User: How does a small protein grip a helical surface that is largely hydrophobic but dotted with histidines and charged side chains? The target is a GAF domain-containing protein from unclassified Deltaproteobacteria, and the binder has 67 residues.

Target: MRRQCFVAGEKMPNEACKEFVCAIMAVLADLTLTRERRGTGERLVAGLAAVMEGEAVGLYEVRPGTPPELVLRWVVGDPDRLKIPNEWTLEMSANSLTWVTEDWGTLTCFPISERRGQLSQILAISGQMEPDRQHMLVAALGVYAHHLWLFDESHHGELAPATSRCLKST

Starting binder: SPFDVDIDGDNVQRLYSYETPDPDDPDPNALNTPEAYIFRDEDGDIRALLRFRFADGEVMAAVLLLQ

Modelled complex:
């Protein structure tokens, strides 16, 4: 029993980890500057696809139903590598789930919930993702989810601050 | 500085924190420690702190304006 992703000296060097973190922070900085809720998911997928070169990246919308329906809204790369197994509703309770299939290899999925914890989106990334990267991405996706929640609140009762165009902080 | 932000204030919401096992037994494969928080700044704007603590002791952080 070994972590296959780091067996044979495949552990990430510190510089590679730091480059990944910088890239993820840049993706978040870019998407948090958008003032359009509709485009935020597309920016997430495009930014992550540039970070995850050679992999497919997709964002599923979870539509309510019995069973819930998954609709792939945004994708970069081969969508056949992003097919989520039918058992997903029984297993999607963790911060990420990894599946191995014989047909298209490894798939890692990240649940994204709305403000009250209802699952609303699933980010799917093909290929093998090292546990450190999974944890880093989960943290970033929490920020992405909260950014979306703020769009909903600002639409109903809060005016966008005038300073949002004049101030930029990263 | 964003590298040393004190997040013990009442206006901070923790979104994510991962703890490495046993700090007294360093593992060369130890995971880096990501953190994510939401807070209001002094002007009332909502910001996110995303902070990563690496096993070598270096810290990288970003403070983002969310609204």
């Amino acid at each position: 029993m070994r972590r296959q992703c780091f067996v044979a000296g495949e552990k990430m060097p510190n510089e590679a980890c730091k480059e990944f973190v910088c890239a993820i922070m840049a993706v978040l900085a870019d998407l948090t500057l958008t003032r359009e809720r509709r485009g935020t998911g597309e920016r997430l997928v495009a930014g992550l696809a540039a970070v995850m070169e050679g992999e497919a990246v997709g964002l599923y919308e979870v539509r309510p139903g019995t069973p819930p329906e998954l609709v792939l809204r945004w994708v970069v790369g081969d969508p056949d590598r992003l097919k989520i197994p039918n058992e997903w509703t029984l297993e999607m309770s963790a911060n990420s789930l990894t599946w191995v299939t014989e047909d298209w290899g490894t798939l890692t999925c990240f649940p994204i919930s709305e403000r009250r914890g209802q699952l609303s989106q699933i980010l799917a990334i093909s290929g093998q993702m090292e546990p450190d990267r999974q944890h880093m991405l989960v943290a970033a996706l929490g920020v992405y989810a909260h950014h979306l929640w703020l769009f909903d609140e600002s639409h109903h009762g809060e005016l966008a601050p005038a300073t949002s165009r004049c101030l930029k902080s990263t | 500085s964003p590298f040393d932000v004190d997040i013990d204030g009442d206006n901070v919401q923790r979104l994510y924190s991962y703890e490495t096992p046993d700090p007294d037994d360093p593992d060369p494969n130890a995971l880096n420690t990501p953190e994510a928080y939401i807070f209001r700044d002094e002007d009332g704007d909502i910001r996110a702190l995303l902070r990563f603590r690496f096993a070598d002791g270096e810290v990288m952080a970003a403070v983002l304006l969310l609204q």

Advisor: In the starting model, the binder lays four strands across the target's helices. All structures and binding outcomes here come from computation, with nothing measured experimentally.

User: Binder Leu31 sits in a loop, with no persistent target contact. What does L31I do?

Advisor: Predicted affinity is about the same. The pose shifts, but Ile31 makes no lasting contact either, and the starting sequence remains the working design.

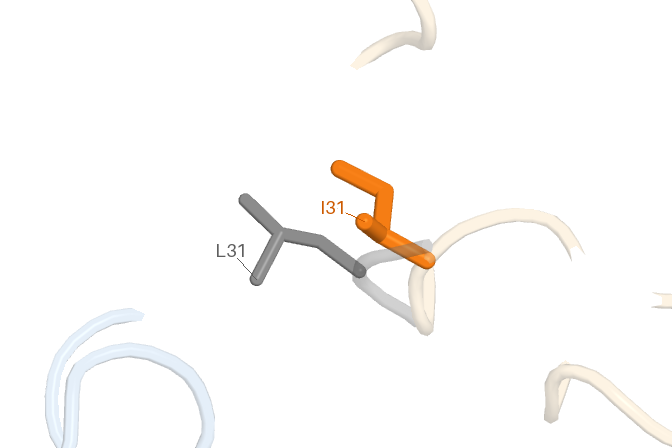
L31I, with the old binder overlaid on the new pose and no target residue close enough to draw; close-ups show old side chains gray, new ones orange and target residues blue. Throughout, dashed lines are the polar contacts of just the one model drawn; the text goes by what most predictions agree on, which may be fewer bonds.

User: Val63, in the binder's fourth strand, also lacks a regular target partner. What about V63F?

Advisor: The calculation strongly disfavors it and finds no reliable pose. Strand side chains alternate faces, so Val63 may point into the binder's own structure, where a ring could be too bulky.

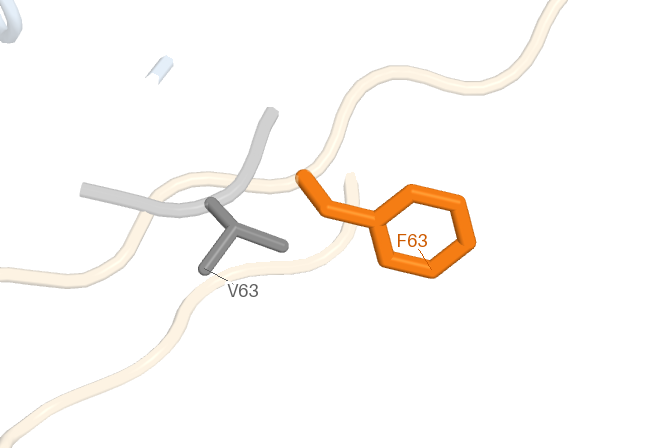
V63F overlaid on the earlier pose, with no target residue close enough to draw.

User: Leu15, in the first strand, rests against target Gly142 and Val143. And L15I?

Advisor: Predicted affinity is much lower, and the binder's placement becomes uncertain. Isoleucine branches nearer the backbone, which may spoil the fit over the small glycine.

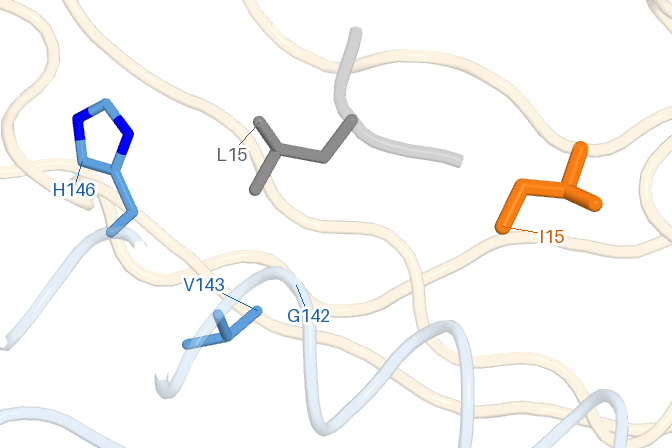
L15I overlaid on the earlier pose, beside target Gly142, Val143 and His146.

User: How does I38Y fare? Ile38, in the second strand, touches target His146.

Advisor: It is predicted to destabilize the complex greatly. Tyr38 reaches both His146 and Leu150, but the binder moves and its Leu15 loses target Gly142. The larger ring may push the sheet out of position.

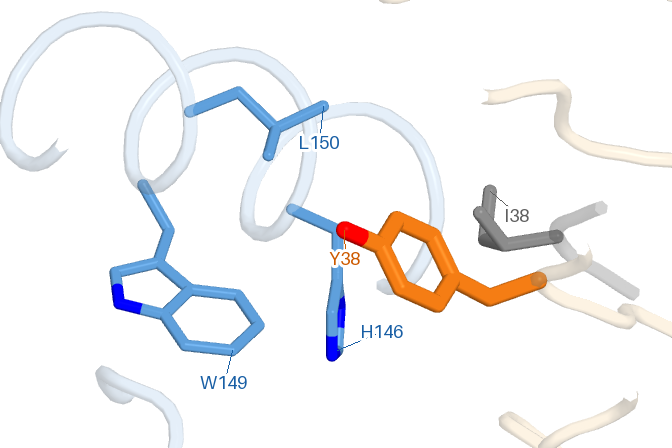
I38Y with target His146, Trp149 and Leu150.

User: Ala48, in the third strand, meets target Val143. What happens with A48M?

Advisor: The predicted effect is strongly negative, with no dependable binding arrangement. Sheet and helix probably lie too close here for methionine.

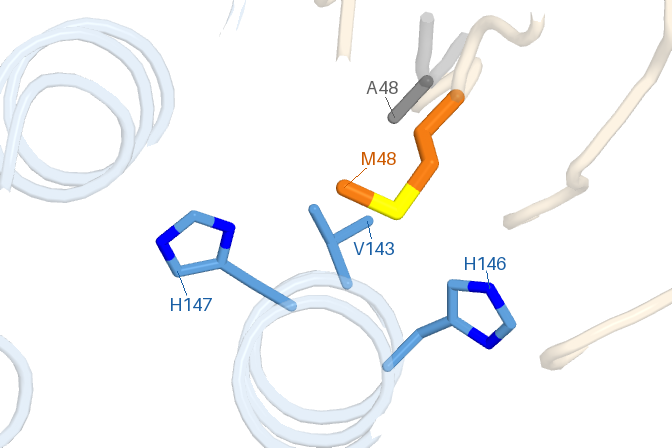
A48M with target Val143, His146 and His147.

User: Ala36, in the second strand, lies against target Ala139. And A36S?

Advisor: This is predicted to be very harmful, and the model cannot place the binder with confidence. Burying a hydroxyl against a methyl group likely costs hydration without supplying a hydrogen bond.

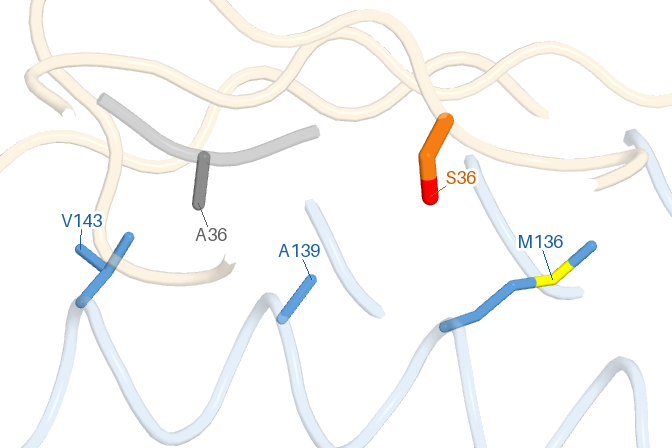
A36S overlaid on the earlier pose, near target Met136, Ala139 and Val143.

User: Back at Val63, which has no stable target contact, what does V63D give?

Advisor: Much lower predicted affinity and no trustworthy pose. Interface contacts explain neither mutation here, but both results fit a need for a compact hydrophobe in the binder's fold.

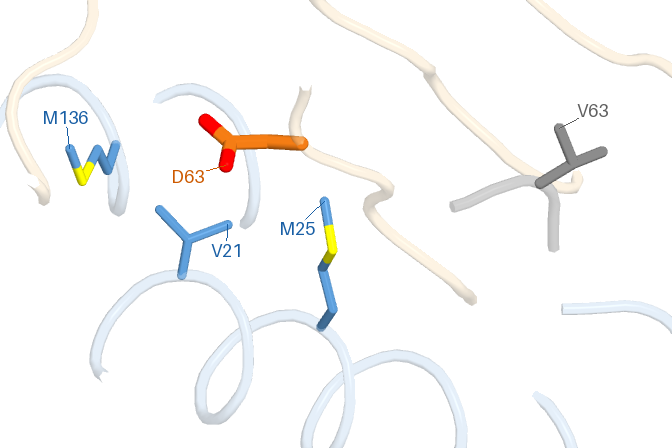
V63D overlaid on the earlier pose, with target Val21, Met25 and Met136.

User: What about L31R, at the loop leucine without a consistent target partner?

Advisor: It is heavily disfavored by the calculation, leaving the docking uncertain. A charge may disturb how the loop packs.

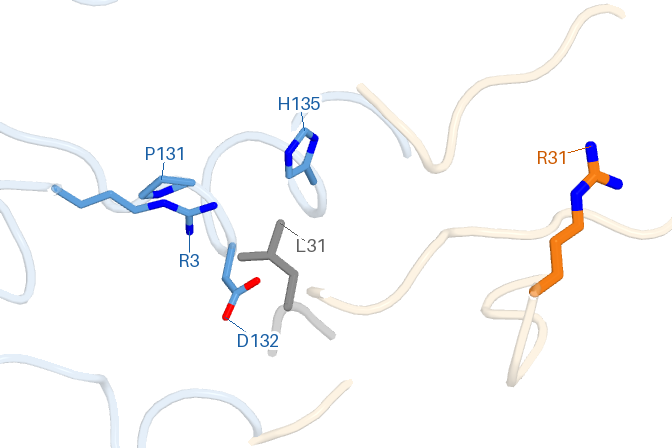
L31R overlaid on the earlier pose, near target Arg3, Pro131, Asp132 and His135.

User: And L31T, at that same position?

Advisor: The predicted effect is sharply negative, again without a credible pose. Since isoleucine is tolerated while arginine and threonine are not, the loop seems to need a sizable hydrophobe, though target contacts do not show why.

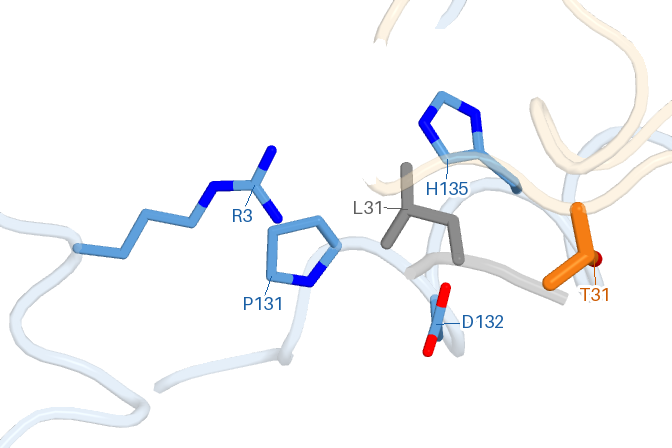
L31T overlaid on the earlier pose, near target Arg3, Pro131, Asp132 and His135.

User: Binder Asp56, in a loop, forms a salt bridge with target Lys18. What does D56L do?

Advisor: It is predicted to destabilize the complex severely, and no convincing pose emerges. Leucine cannot pair with the lysine's charge, and may also suit the loop poorly.

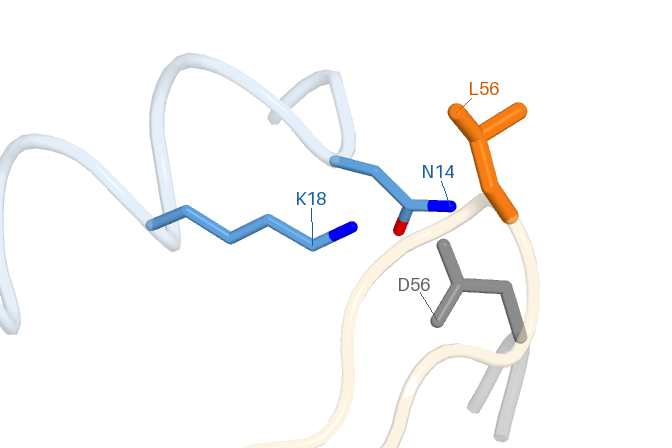
D56L overlaid on the earlier pose, with target Asn14 and Lys18.

User: Tyr16, in the first strand, hydrogen-bonds to target His135 and touches Val138 and Ala139. How about Y16I?

Advisor: It is predicted to be harmless, with no clear gain. Ile16 keeps the packing but loses the hydrogen bond. In the shifted pose, binder Leu31 reaches His135, Asn32 bonds to Asp132, and Pro34 trades Met136 for Ala139, which may compensate. The working design is still the starting one.

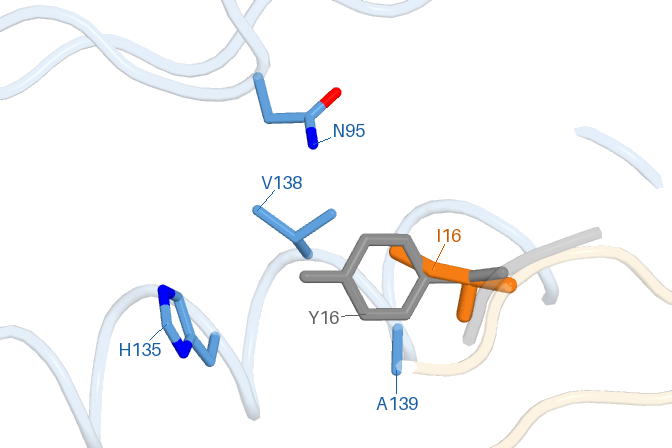
Y16I with target Asn95, His135, Val138 and Ala139.

User: Leu64, in the fourth strand, contacts target Leu28 and Ala29. What follows from L64F?

Advisor: Predicted affinity is higher, and L64F enters the working design. Phe64 keeps both partners and adds Arg3, Met25 and Thr32, so the ring plausibly covers surface that leucine leaves open. As the pose adjusts, binder Asn32 hydrogen-bonds to target Asp132, while Glu58 and Met60 reach target Val7.

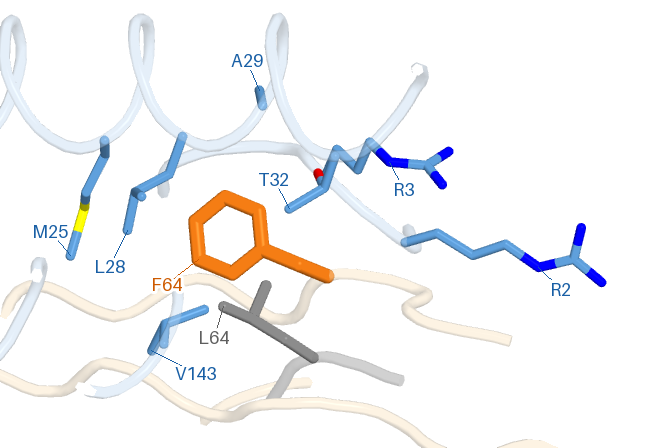
L64F with target Arg2, Arg3, Met25, Leu28, Ala29, Thr32 and Val143.

User: Phe54, in the third strand, now touches target Cys17, Lys18, Val21 and Met136. And F54H?

Advisor: The calculation disfavors it by a wide margin. His54 holds no lasting target contact, and the displaced binder loses its Asn32 bond to Asp132 and its Glu58 contact with Val7. Imidazole is probably too polar for this patch.

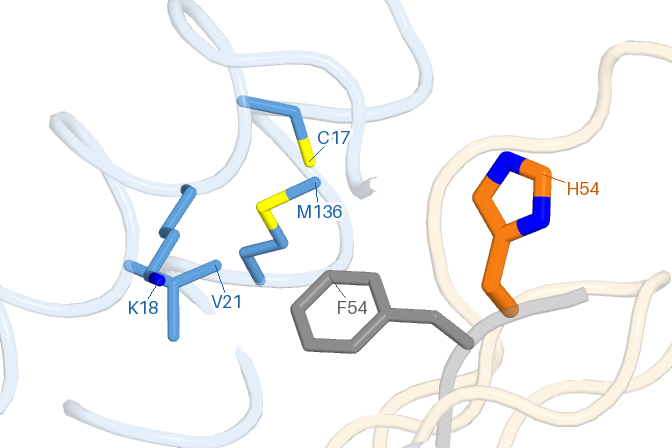
F54H with target Cys17, Lys18, Val21 and Met136.

User: Asn32, in the second strand, hydrogen-bonds to target Asp132 and lies against Met136. What about N32R?

Advisor: It is predicted to stabilize the complex and joins L64F in the working design. Arg32 has no persistent target contact, so no salt bridge accounts for this. Instead the pose changes: binder Leu31 bonds to Asp132 through its backbone and touches Met136, and Phe52 reaches Ala139. Pro34 loses Met136, Phe54 loses Val21 and Glu58 loses Val7. The benefit may come indirectly, from reseating the loop.

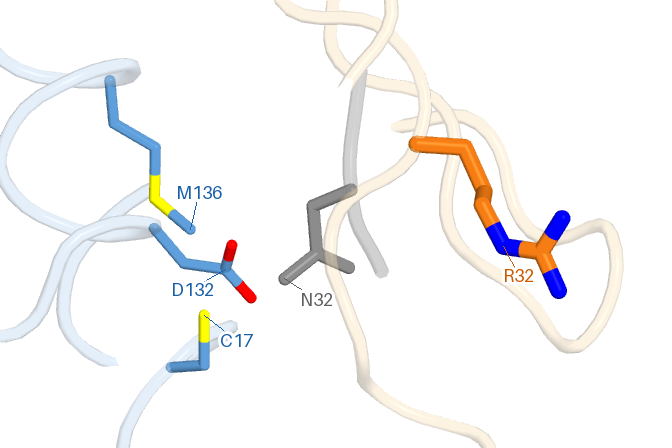
N32R with target Cys17, Asp132 and Met136.

User: Pro34, in the second strand, now leans on target His135. What does P34A do?

Advisor: The predicted effect is positive, so the working design takes this mutation too. Ala34 only grazes His135 and Ala139, and binder Ile46 loses target Leu150 as the pose moves. Contacts do not explain the gain; removing proline may let the strand adopt a better shape.

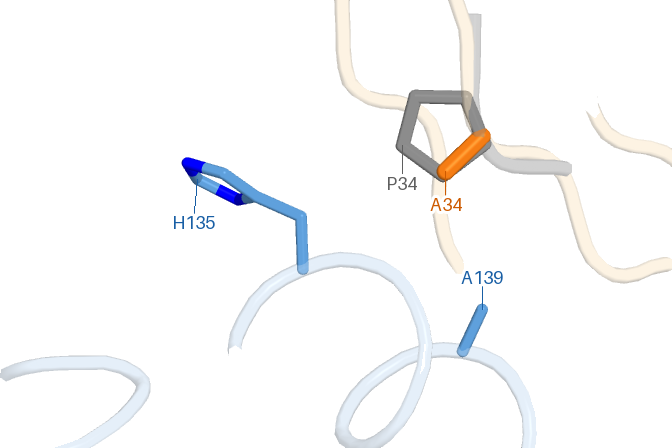
P34A with target His135 and Ala139.

User: Tyr16 still bonds to target His135 and rests on Val138 and Ala139. And Y16F?

Advisor: Predicted affinity is essentially unchanged, and tyrosine stays. Phe16 retains the packing without the hydrogen bond, while a shift separates binder Ile46 from target Leu159. Together with Y16I, this suggests the hydroxyl is dispensable.

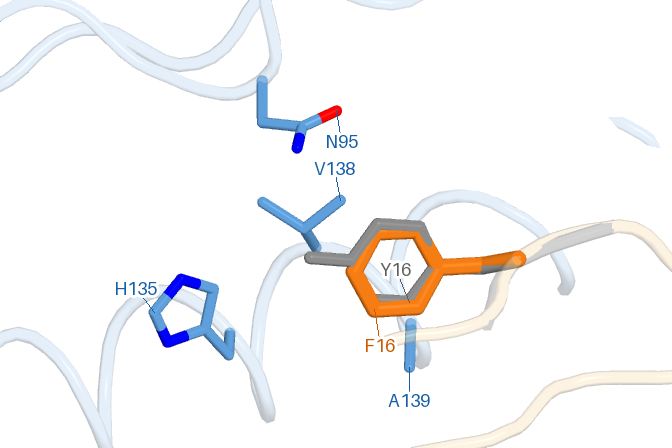
Y16F, with the old binder overlaid on the new pose, beside target Asn95, His135, Val138 and Ala139.

User: Which design is best overall?

Advisor: The one combining L64F, N32R and P34A, which has a confidently modelled interface and much higher predicted affinity than the start.

Final binder: SPFDVDIDGDNVQRLYSYETPDPDDPDPNALRTAEAYIFRDEDGDIRALLRFRFADGEVMAAVFLLQ

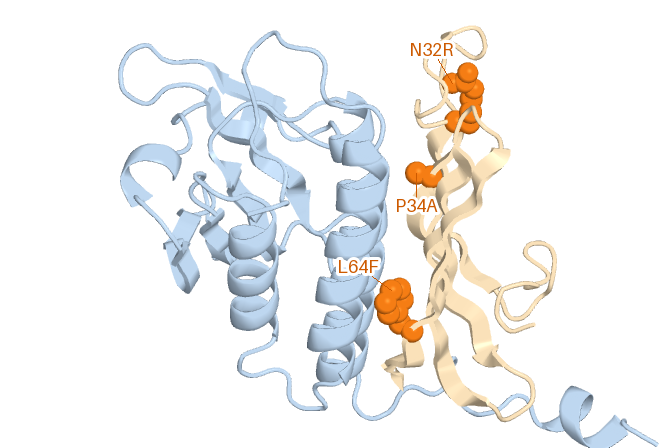
The whole final complex, with the target pale blue, the binder pale orange and the side chains that differ from the start as orange spheres.

User: What does this target want from a binder?

Advisor: The predictions favor a closely fitted hydrophobic sheet. They keep binder Ala36 and Ala48 against target Ala139 and Val143, Leu15 over Gly142, and Ile38 beside His146. Phenylalanine suits position 54, by target Lys18 and Met136, and position 64, over Met25, Leu28 and Ala29. Binder Leu50, Phe52, Met60 and Leu66 also carry the modelled interface, though they are untested.

Toward the edges, the predictions favor Asp56 paired with target Lys18, a hydrophobe at 16, arginine over asparagine at 32 and alanine over proline at 34. They argue against extra bulk at 38 or 48, branching near the backbone at 15, and polarity at 36 or 54. They also favor keeping Val63 and a sizable hydrophobe at 31, although neither position has a steady target contact at the start.